# Substitutions in a minibinder against a cyanobacterial cupin domain

The starting design was an 81-residue helical minibinder that laid its first two helices against a cupin domain-containing protein from Cyanobacteriota. All structures, and every verdict on whether binding rose, fell or held steady, came from computation rather than experiment.

Target sequence: MTHPTQLETASNQQVPAAETTPASLSVQLKDQIDYSKPGVTRKVLIKNQTSSFMLMCITAGTVLPEHTAPRNVSLTILEGYGCLTIEDKEVRLEAGVFVYMPANTPHSLRADENLAFLHT

Starting binder sequence: SEEADEEEQEEILDLIEEALRRGDLIQARRLLVGLIFRFGDQFEDVLREAGPPPPDMTPREVRRLVRRMRRAIARRRRRRQ

This is the structural model for those sequences.
Amino acid sequence: MTHPTQLETASNQQVPAAETTPASLSVQLKDQIDYSKPGVTRKVLIKNQTSSFMLMCITAGTVLPEHTAPRNVSLTILEGYGCLTIEDKEVRLEAGVFVYMPANTPHSLRADENLAFLHT
Amino acid sequence: SEEADEEEQEEILDLIEEALRRGDLIQARRLLVGLIFRFGDQFEDVLREAGPPPPDMTPREVRRLVRRMRRAIARRRRRRQ
């Protein structure tokens, strides 16, 4: 853990830690993937009142039990393999798969190998 | 922003409690698991003590976890003042 104390700066730096300051962002997502921690690693790219872009990294063997969100969700698979079950229909996850789920759609996920995706 | 996260967390917690009030335990559990998936890093102390939510949580167990999560949000807000 880096320092809990951080100064806000007026220059080209954002305050690290708790605030996501709006800025243009360009990042190679594959360079951000991290499977060193078992389970789910979530890296917030952009989060504000209207937008949520997160990189999700899920280690092999992890199961996310059936859940919902009160917001529309999309997943774009960057690498890995798994299965997303949406209301009893199975979708195989692999690089290039895009999934959209309206708000309150029940779904579960199993990572068969380390799996990374953009969650919006 | 941290405020945007907290607003969304509180909204989801409200929806969990509403589901419990109407007897919809399945929906309450689904929302809780979703909250942990999206925001679990912000509830590490709470989740360390409770462990992962089992699929058979009772309404009482769900309400207890919700209360602890609300307290964690409140603590974060106080530290910012």
């Amino acid at each position: 853990m880096t320092h809990p104390t951080q100064l806000e700066t007026a220059s080209n730096q954002q305050v690290p830690a708790a605030e996501t300051t709006p800025a243009s962002l360009s990042v190679q997502l594959k360079d951000q993937i991290d499977y060193s921690k078992p389970g789910v690693t979530r890296k917030v790219l952009i989060k504000n009142q209207t937008s949520s872009f997160m990189l999700m990294c899920i280690t092999a063997g992890t199961v996310l039990p059936e859940h919902t969100a009160p917001r529309n969700v999309s997943l774009t698979i960057l690498e890995g393999y798994g299965c997303l079950t949406i209301e009893d229909k199975e979708v195989r996850l692999e690089a290039g798969v895009f999934v959209y789920m309206p708000a309150n759609t029940p779904h579960s996920l199993r990572a068969d190998e380390n799996l990374a995706f953009l969650h919006t | 922003s941290e405020e945007a996260d907290e607003e969304e967390q509180e909204e989801i917690l409200d929806l969990i409690e509403e589901a419990l009030r109407r007897g919809d335990l399945i929906q309450a559990r689904r929302l809780l698991v979703g909250l942990i998936f999206r925001f679990g890093d912000q509830f590490e102390d709470v989740l360390r003590e409770a462990g992962p939510p089992p699929p058979d949580m009772t309404p009482r167990e769900v309400r207890r976890l919700v209360r602890r999560m609300r307290r964690a949000i409140a603590r974060r807000r106080r530290r910012r003042q």

On binder helix 1, D5, E8 and E11 formed salt bridges with a basic patch made of target K47 and R71, while binder I12 and L15 rested on target P70. On helix 2, R30 and V33 met the target loop around H67, and F37 lay against a largely hydrophobic surface beside it. Each design below was built from, and compared with, the best one so far, called the template.

## Design 1: F to I at position 37, P to E at position 55

Binder F37 had contacted target V40, M56, L64 and H119, while P55, in a binder loop, had no stable partner. The pair was predicted to improve binding and became the template. I37 settled against target L64 and H67, and E55 reached target P65. A compact, branched side chain may have suited position 37, although neither substitution was tested alone.

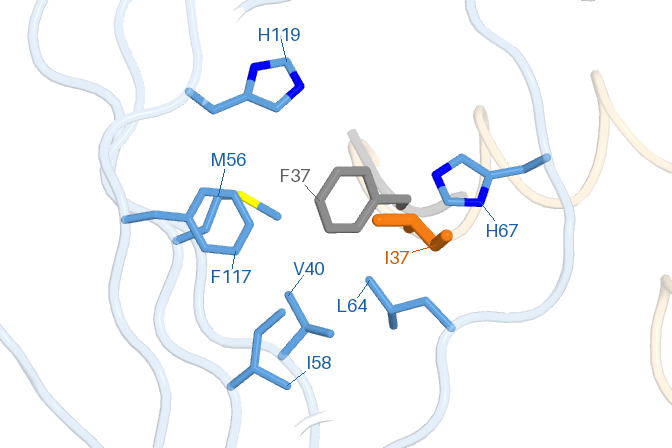
F to I at position 37, with the old side chain gray, the new one orange, and target residues including V40, M56, L64 and H67 blue. Only one of the repeated predictions is pictured each time, with dashes for its possible hydrogen bonds; the discussion ignores those that don't recur across predictions.

## Design 2: I to T at position 12, I to L at position 37, E to M at position 55

Binder I12 had rested on target P70, I37 on target L64 and H67, and E55 on target P65. This design scored far below the template and was dropped. The binder shifted, T12 only grazed P70, and M55 found no lasting contact, though L37 kept both partners and added target L7. Looser packing on the two prolines may have contributed, but the three effects could not be separated.

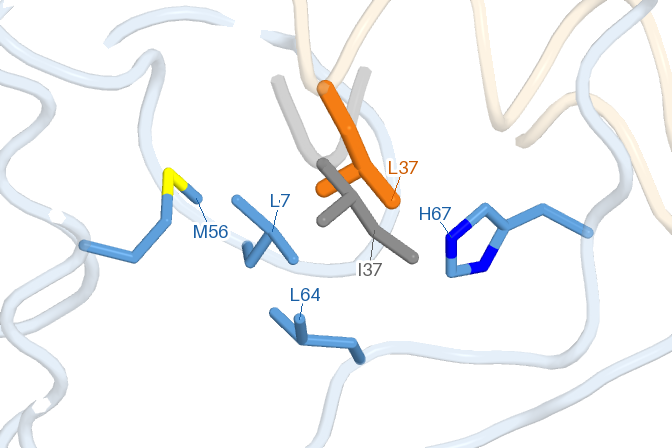
I to L at position 37, with target L7, M56, L64 and H67.

## Design 3: R to L at position 38

On binder helix 2, R38 had touched target M54 and hydrogen-bonded through its backbone to target R42. With leucine the modelled interaction got stronger, and the substitution was carried forward. L38 kept the backbone bond without the M54 contact, and binder A4 now met target N48. Removing a positive charge near a basic part of the target was a plausible reason.

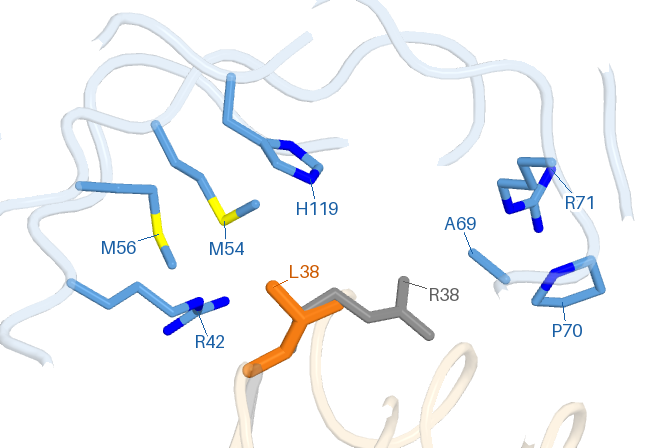
R to L at position 38, with target residues including R42, M54, M56 and R71.

## Design 4: D to E at position 5

D5, on binder helix 1, had formed a salt bridge with target K47. Lengthening it left predicted binding about the same, so the template stood. E5 paired with target R42 while lying against K47, apparently trading one salt bridge for another of similar value.

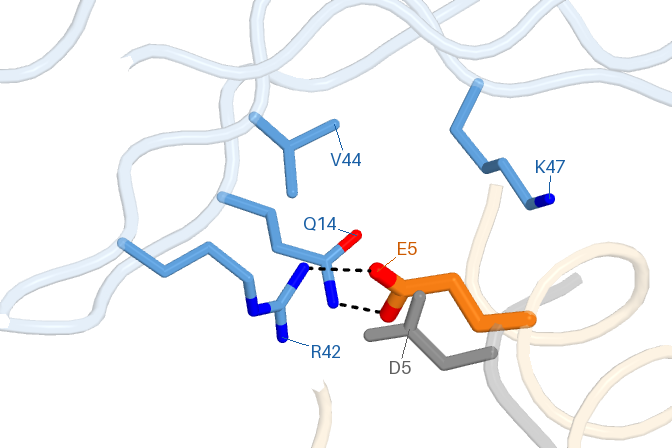
D to E at position 5, with target Q14, R42, V44 and K47.

## Design 5: V to S at position 33, G to T at position 34, F to D at position 39

On binder helix 2, V33 had contacted target P65 and H67. G34 had only brushed target H67 and T68, as F39 had target R42 and K47. The combination was predicted to impair binding and was not kept. T34 touched H67 and hydrogen-bonded to the T68 backbone, and D39 formed a salt bridge with R42. However, S33 retained only H67, and binder E55 also left P65. The new polar bonds may not have repaid the lost packing and the cost of shedding water.

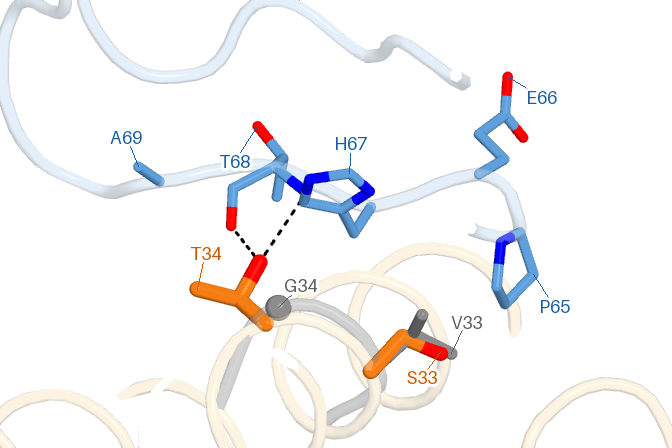
V to S at position 33 and G to T at position 34, with target P65 through A69.

## Design 6: D to E at position 5, L to Y at position 38

Binder D5 had paired with target K47, and the L38 backbone had bonded to target R42. The design scored level with the template, which was retained. E5 again switched its salt bridge to R42. Y38 kept the backbone bond, lay against target M54, M56 and H119, and hydrogen-bonded to H119. These gains were perhaps offset as binder R30 and E55 lost their packing against target E66 and P65, respectively.

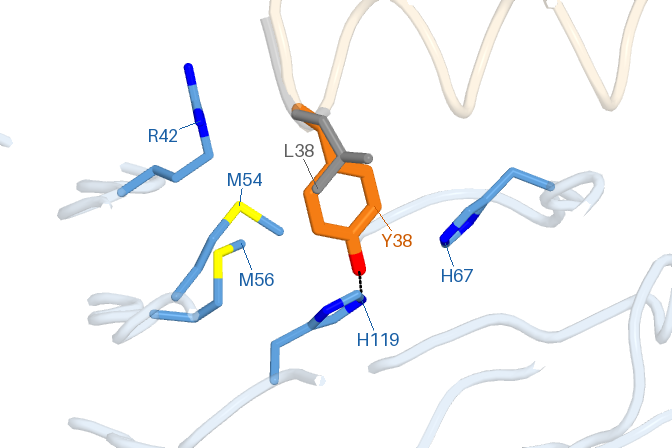
L to Y at position 38, with target R42, M54, M56, H67 and H119.

## Design 7: I to Y at position 37

Binder I37 had sat against target L64 and H67. The modelled interaction got weaker with tyrosine, so isoleucine stayed. Y37 touched target V40 and L64 but missed H67, as the original phenylalanine had, suggesting that an aromatic ring fitted this spot less well.

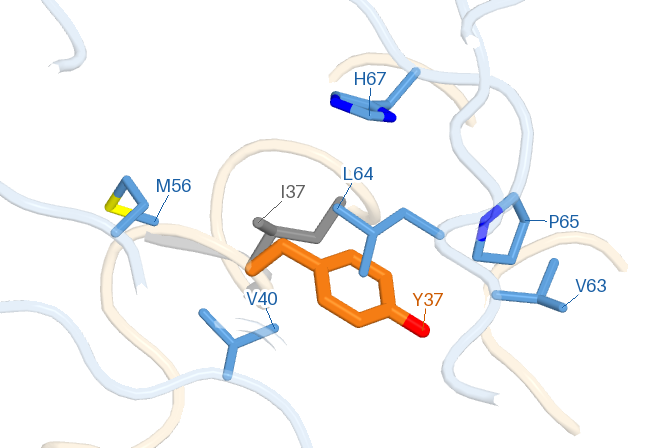
I to Y at position 37, with target residues including V40, L64 and H67.

## Design 8: E to Y at position 44

In the template, E44 on binder helix 2 had no consistent target contact. Predicted binding was essentially unchanged, and the substitution was not adopted. Y44 found no partner either, which probably explained its lack of effect.

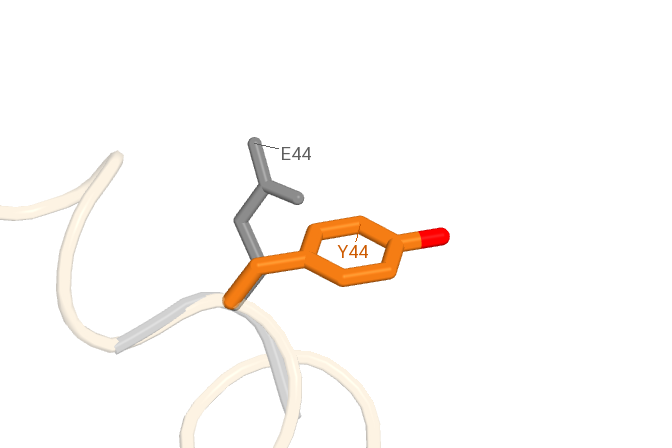
E to Y at position 44, with the old binder overlaid on the new pose and no target residue near enough to draw.

## Design 9: D to R at position 5, E to W at position 11, I to L at position 12

Binder D5 and E11 had formed salt bridges with target K47 and R71, respectively, and I12 had touched target P70. The modelled interaction held steady, leaving the template in place. R5 lay against target V44 and K47, W11 covered P70 and R71, and L12 stayed on P70. The backbones of binder I36 and I37 gained bonds to target R42, and binder L38 reached target H119, while binder R30 stopped packing against target E66. The added contacts may have compensated for the lost salt bridges.

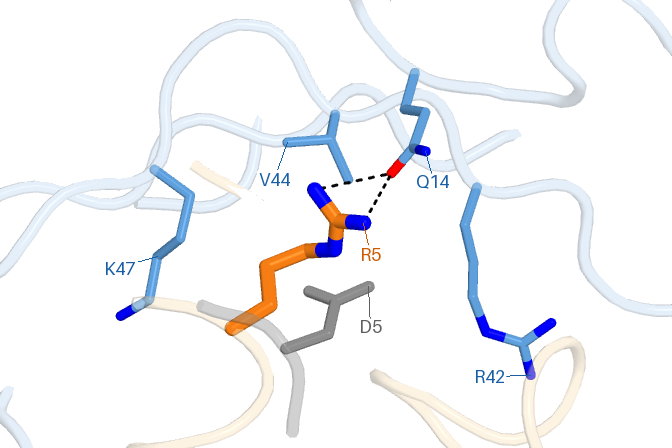
D to R at position 5, with target Q14, R42, V44 and K47.

## Design 10: F to Y at position 39

Binder F39 had made only glancing contact with target R42 and K47. Tyrosine scored about the same and was not carried forward. Y39 leaned on R42 and hydrogen-bonded to K47, but binder D5 exchanged its K47 salt bridge for simple packing, so gain and loss may have cancelled.

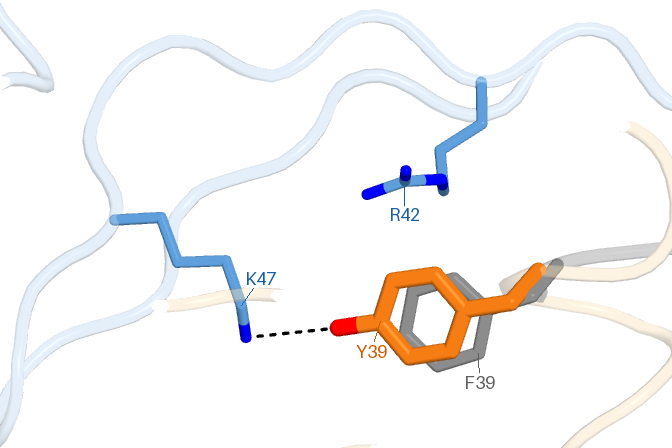
F to Y at position 39, with target R42 and K47.

## Design 11: Q to N at position 27, I to N at position 37

On binder helix 2, Q27 had skimmed target T68 and N104, and I37 had contacted target L64 and H67. The pair was predicted to impair binding severely and was discarded. N27 had no stable contact, and N37 hydrogen-bonded to H67 in place of the earlier packing. The binder moved, separating its L31 from target T68 and its E55 from target P65. Lost hydrophobic contact at position 37 was a likely contributor, though it was not isolated.

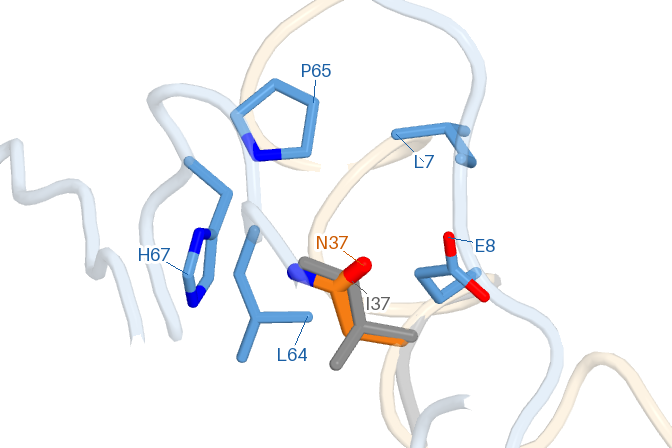
I to N at position 37, with the old binder overlaid on the new pose near target residues including L64, P65 and H67.

## Design 12: R to D at position 30

Binder R30 had lain against target E66, H67, T68 and P106, with a salt bridge to E66 and a backbone-to-backbone hydrogen bond to T68. The modelled interaction became far weaker, and arginine was retained. D30 kept the backbone bond and touched H67 and T68, but lost P106 and put a negative charge beside E66. Binder L31 and E55 also lost their packing. Charge repulsion and shorter reach probably accounted for the decline.

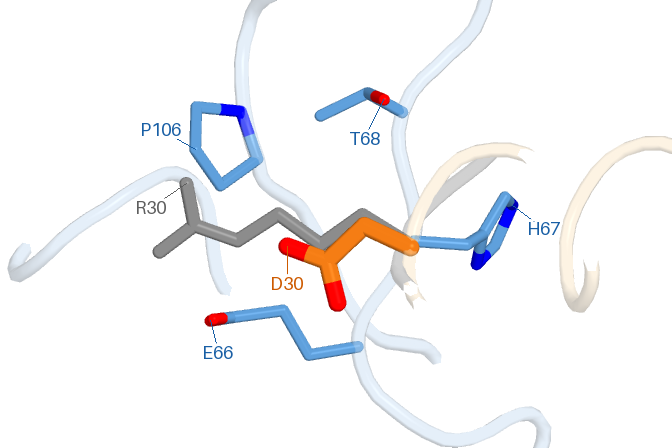
R to D at position 30, with target E66, H67, T68 and P106.

## Design 13: D to E at position 5, A to R at position 74

Binder D5 had paired with target K47, whereas A74, on helix 3, had no regular partner. The design scored on a par with the template and did not replace it. E5 once more bridged to target R42 and rested on K47, a seemingly even trade, while R74 stayed out of the interface.

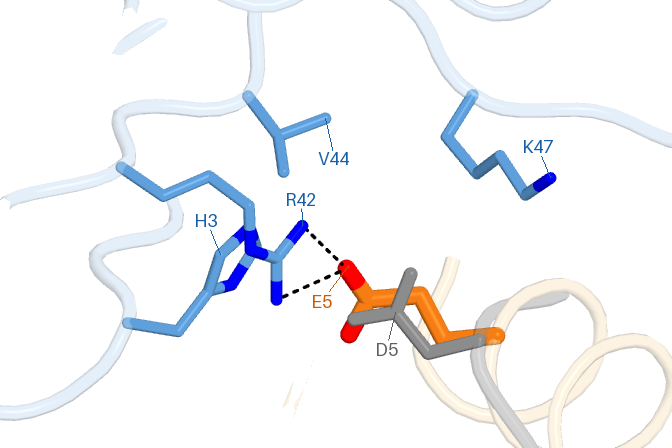
D to E at position 5, with target H3, R42, V44 and K47.

## Design 14: E to D at position 8, I to V at position 36, D to Q at position 41

Binder E8 had formed a salt bridge with target K47, while I36 and D41 on helix 2 had made no lasting contact. This design scored above the template and took its place. In a shifted pose, D8 paired with both K47 and R71 of the target, Q41 hydrogen-bonded to the target V40 backbone, and V36 remained unengaged. Binder L38 gained target M56 but lost its backbone bond to target R42. The new polar contacts may have helped, but no single substitution could be credited.

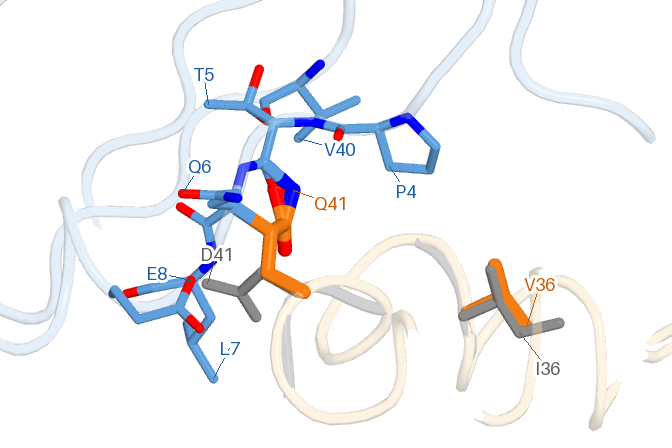
D to Q at position 41 and I to V at position 36, with the old binder overlaid on the new pose near target residues including L7 and V40.

## Design 15: D to E at position 5, D to L at position 56

Binder D5 had by now bridged both R42 and K47 of the target, and binder loop residue D56 had no steady partner. Predicted binding was preserved, and the template stayed. E5 kept the R42 salt bridge and lay against K47, while L56 remained free. Binder S1 and L38 regained backbone bonds to target K47 and R42, respectively, and L38 moved from target M56 to M54. These rearrangements appeared to balance.

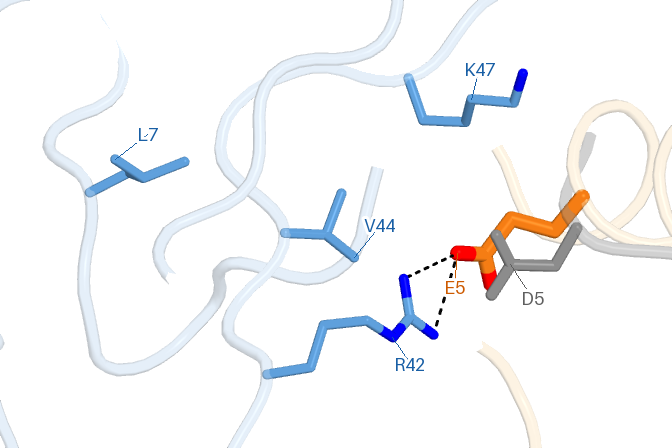
D to E at position 5, with target L7, R42, V44 and K47.

## Design 16: L to F at position 31, F to I at position 39, Q to M at position 41

On binder helix 2, L31 had grazed target T68 and P70, F39 had leaned on target R42, and Q41 had bonded to the target V40 backbone. The modelled interaction got much weaker, and the design was set aside. F31 contacted target T68, A69 and P70, M41 met target K37, and the binder's N-terminal end gained contacts with target K47. However, I39 scarcely reached R42, the V40 bond disappeared, and binder R30 no longer packed against target E66. Those losses, or crowding by F31, might have been responsible.

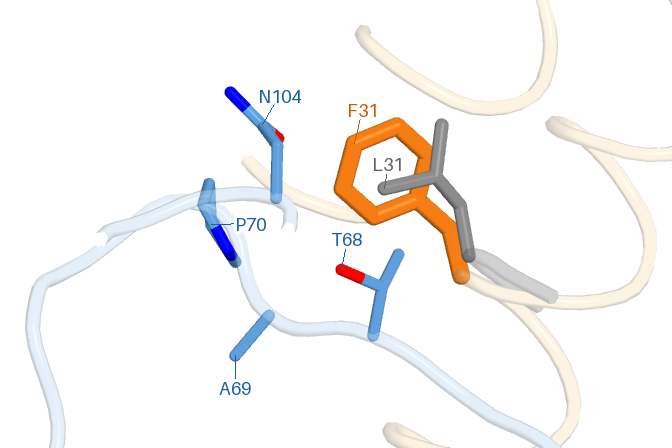
L to F at position 31, with target T68, A69, P70 and N104.

## Design 17: L to N at position 31, G to Q at position 34, Q to I at position 41

Binder L31 and G34 had lightly touched the target loop around T68, and Q41 had bonded to target V40. The design scored alongside the template, which was kept. N31 and binder Q27 hydrogen-bonded to T68, and Q34 lay along target H67, T68 and A69. These gains may have been offset because I41 had no partner, binder A4 and I12 lost their packing, and binder R30 lost its backbone bond to T68.

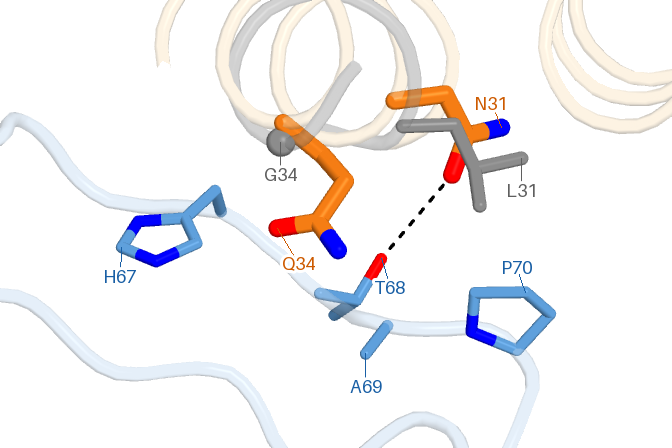
G to Q at position 34 and L to N at position 31, with target H67, T68, A69 and P70.

## Design 18: P to A at position 59

P59, on binder helix 3, had no persistent target contact. Alanine made little difference to predicted binding and was not adopted. A59 likewise stayed off the target, and the loss of contact between binder A4 and target N48 seemed to cost little.

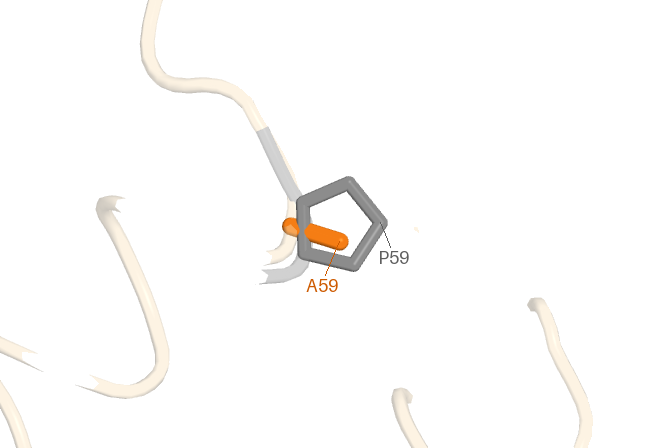
P to A at position 59, with no target residue near enough to draw.

## The final design and what the target favored

Design 14 was the best overall and scored far above the starting design, with a confidently predicted interface. It carried E to D at position 8, I to V at position 36, F to I at position 37, R to L at position 38, D to Q at position 41 and P to E at position 55.

Final binder sequence: SEEADEEDQEEILDLIEEALRRGDLIQARRLLVGLVILFGQQFEDVLREAGPPPEDMTPREVRRLVRRMRRAIARRRRRRQ

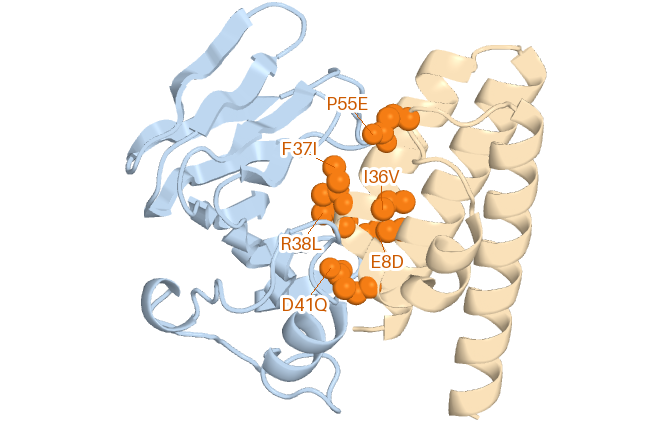
The whole final complex, with the target pale blue, the binder pale orange and side chains that differ from the start as orange spheres.

The clearest predicted preferences lay on binder helix 2: arginine at position 30 beside target E66, isoleucine at 37 against target L64 and H67, and an uncharged residue such as leucine at 38. The favored design also placed binder V33 and E55 on target P65, an aromatic ring at 39 on target R42, and Q41 at the target V40 backbone, although support for these came mainly from combined substitutions. On helix 1, acids at 5, 8 and 11 matched target R42, K47 and R71, and aliphatic residues at 12 and 15 covered target P70. The acids at 5 and 11 were replaceable when other contacts formed, and positions 44, 56, 59 and 74 tolerated the substitutions tried.

The predictions disfavored an acid at binder position 30, tyrosine at 37, and combinations that put small polar residues at 12, 33 or 37. Overall, they favored complementary charge and close hydrophobic packing along target L64 to R71, and extra contacts often brought no gain when existing ones were lost.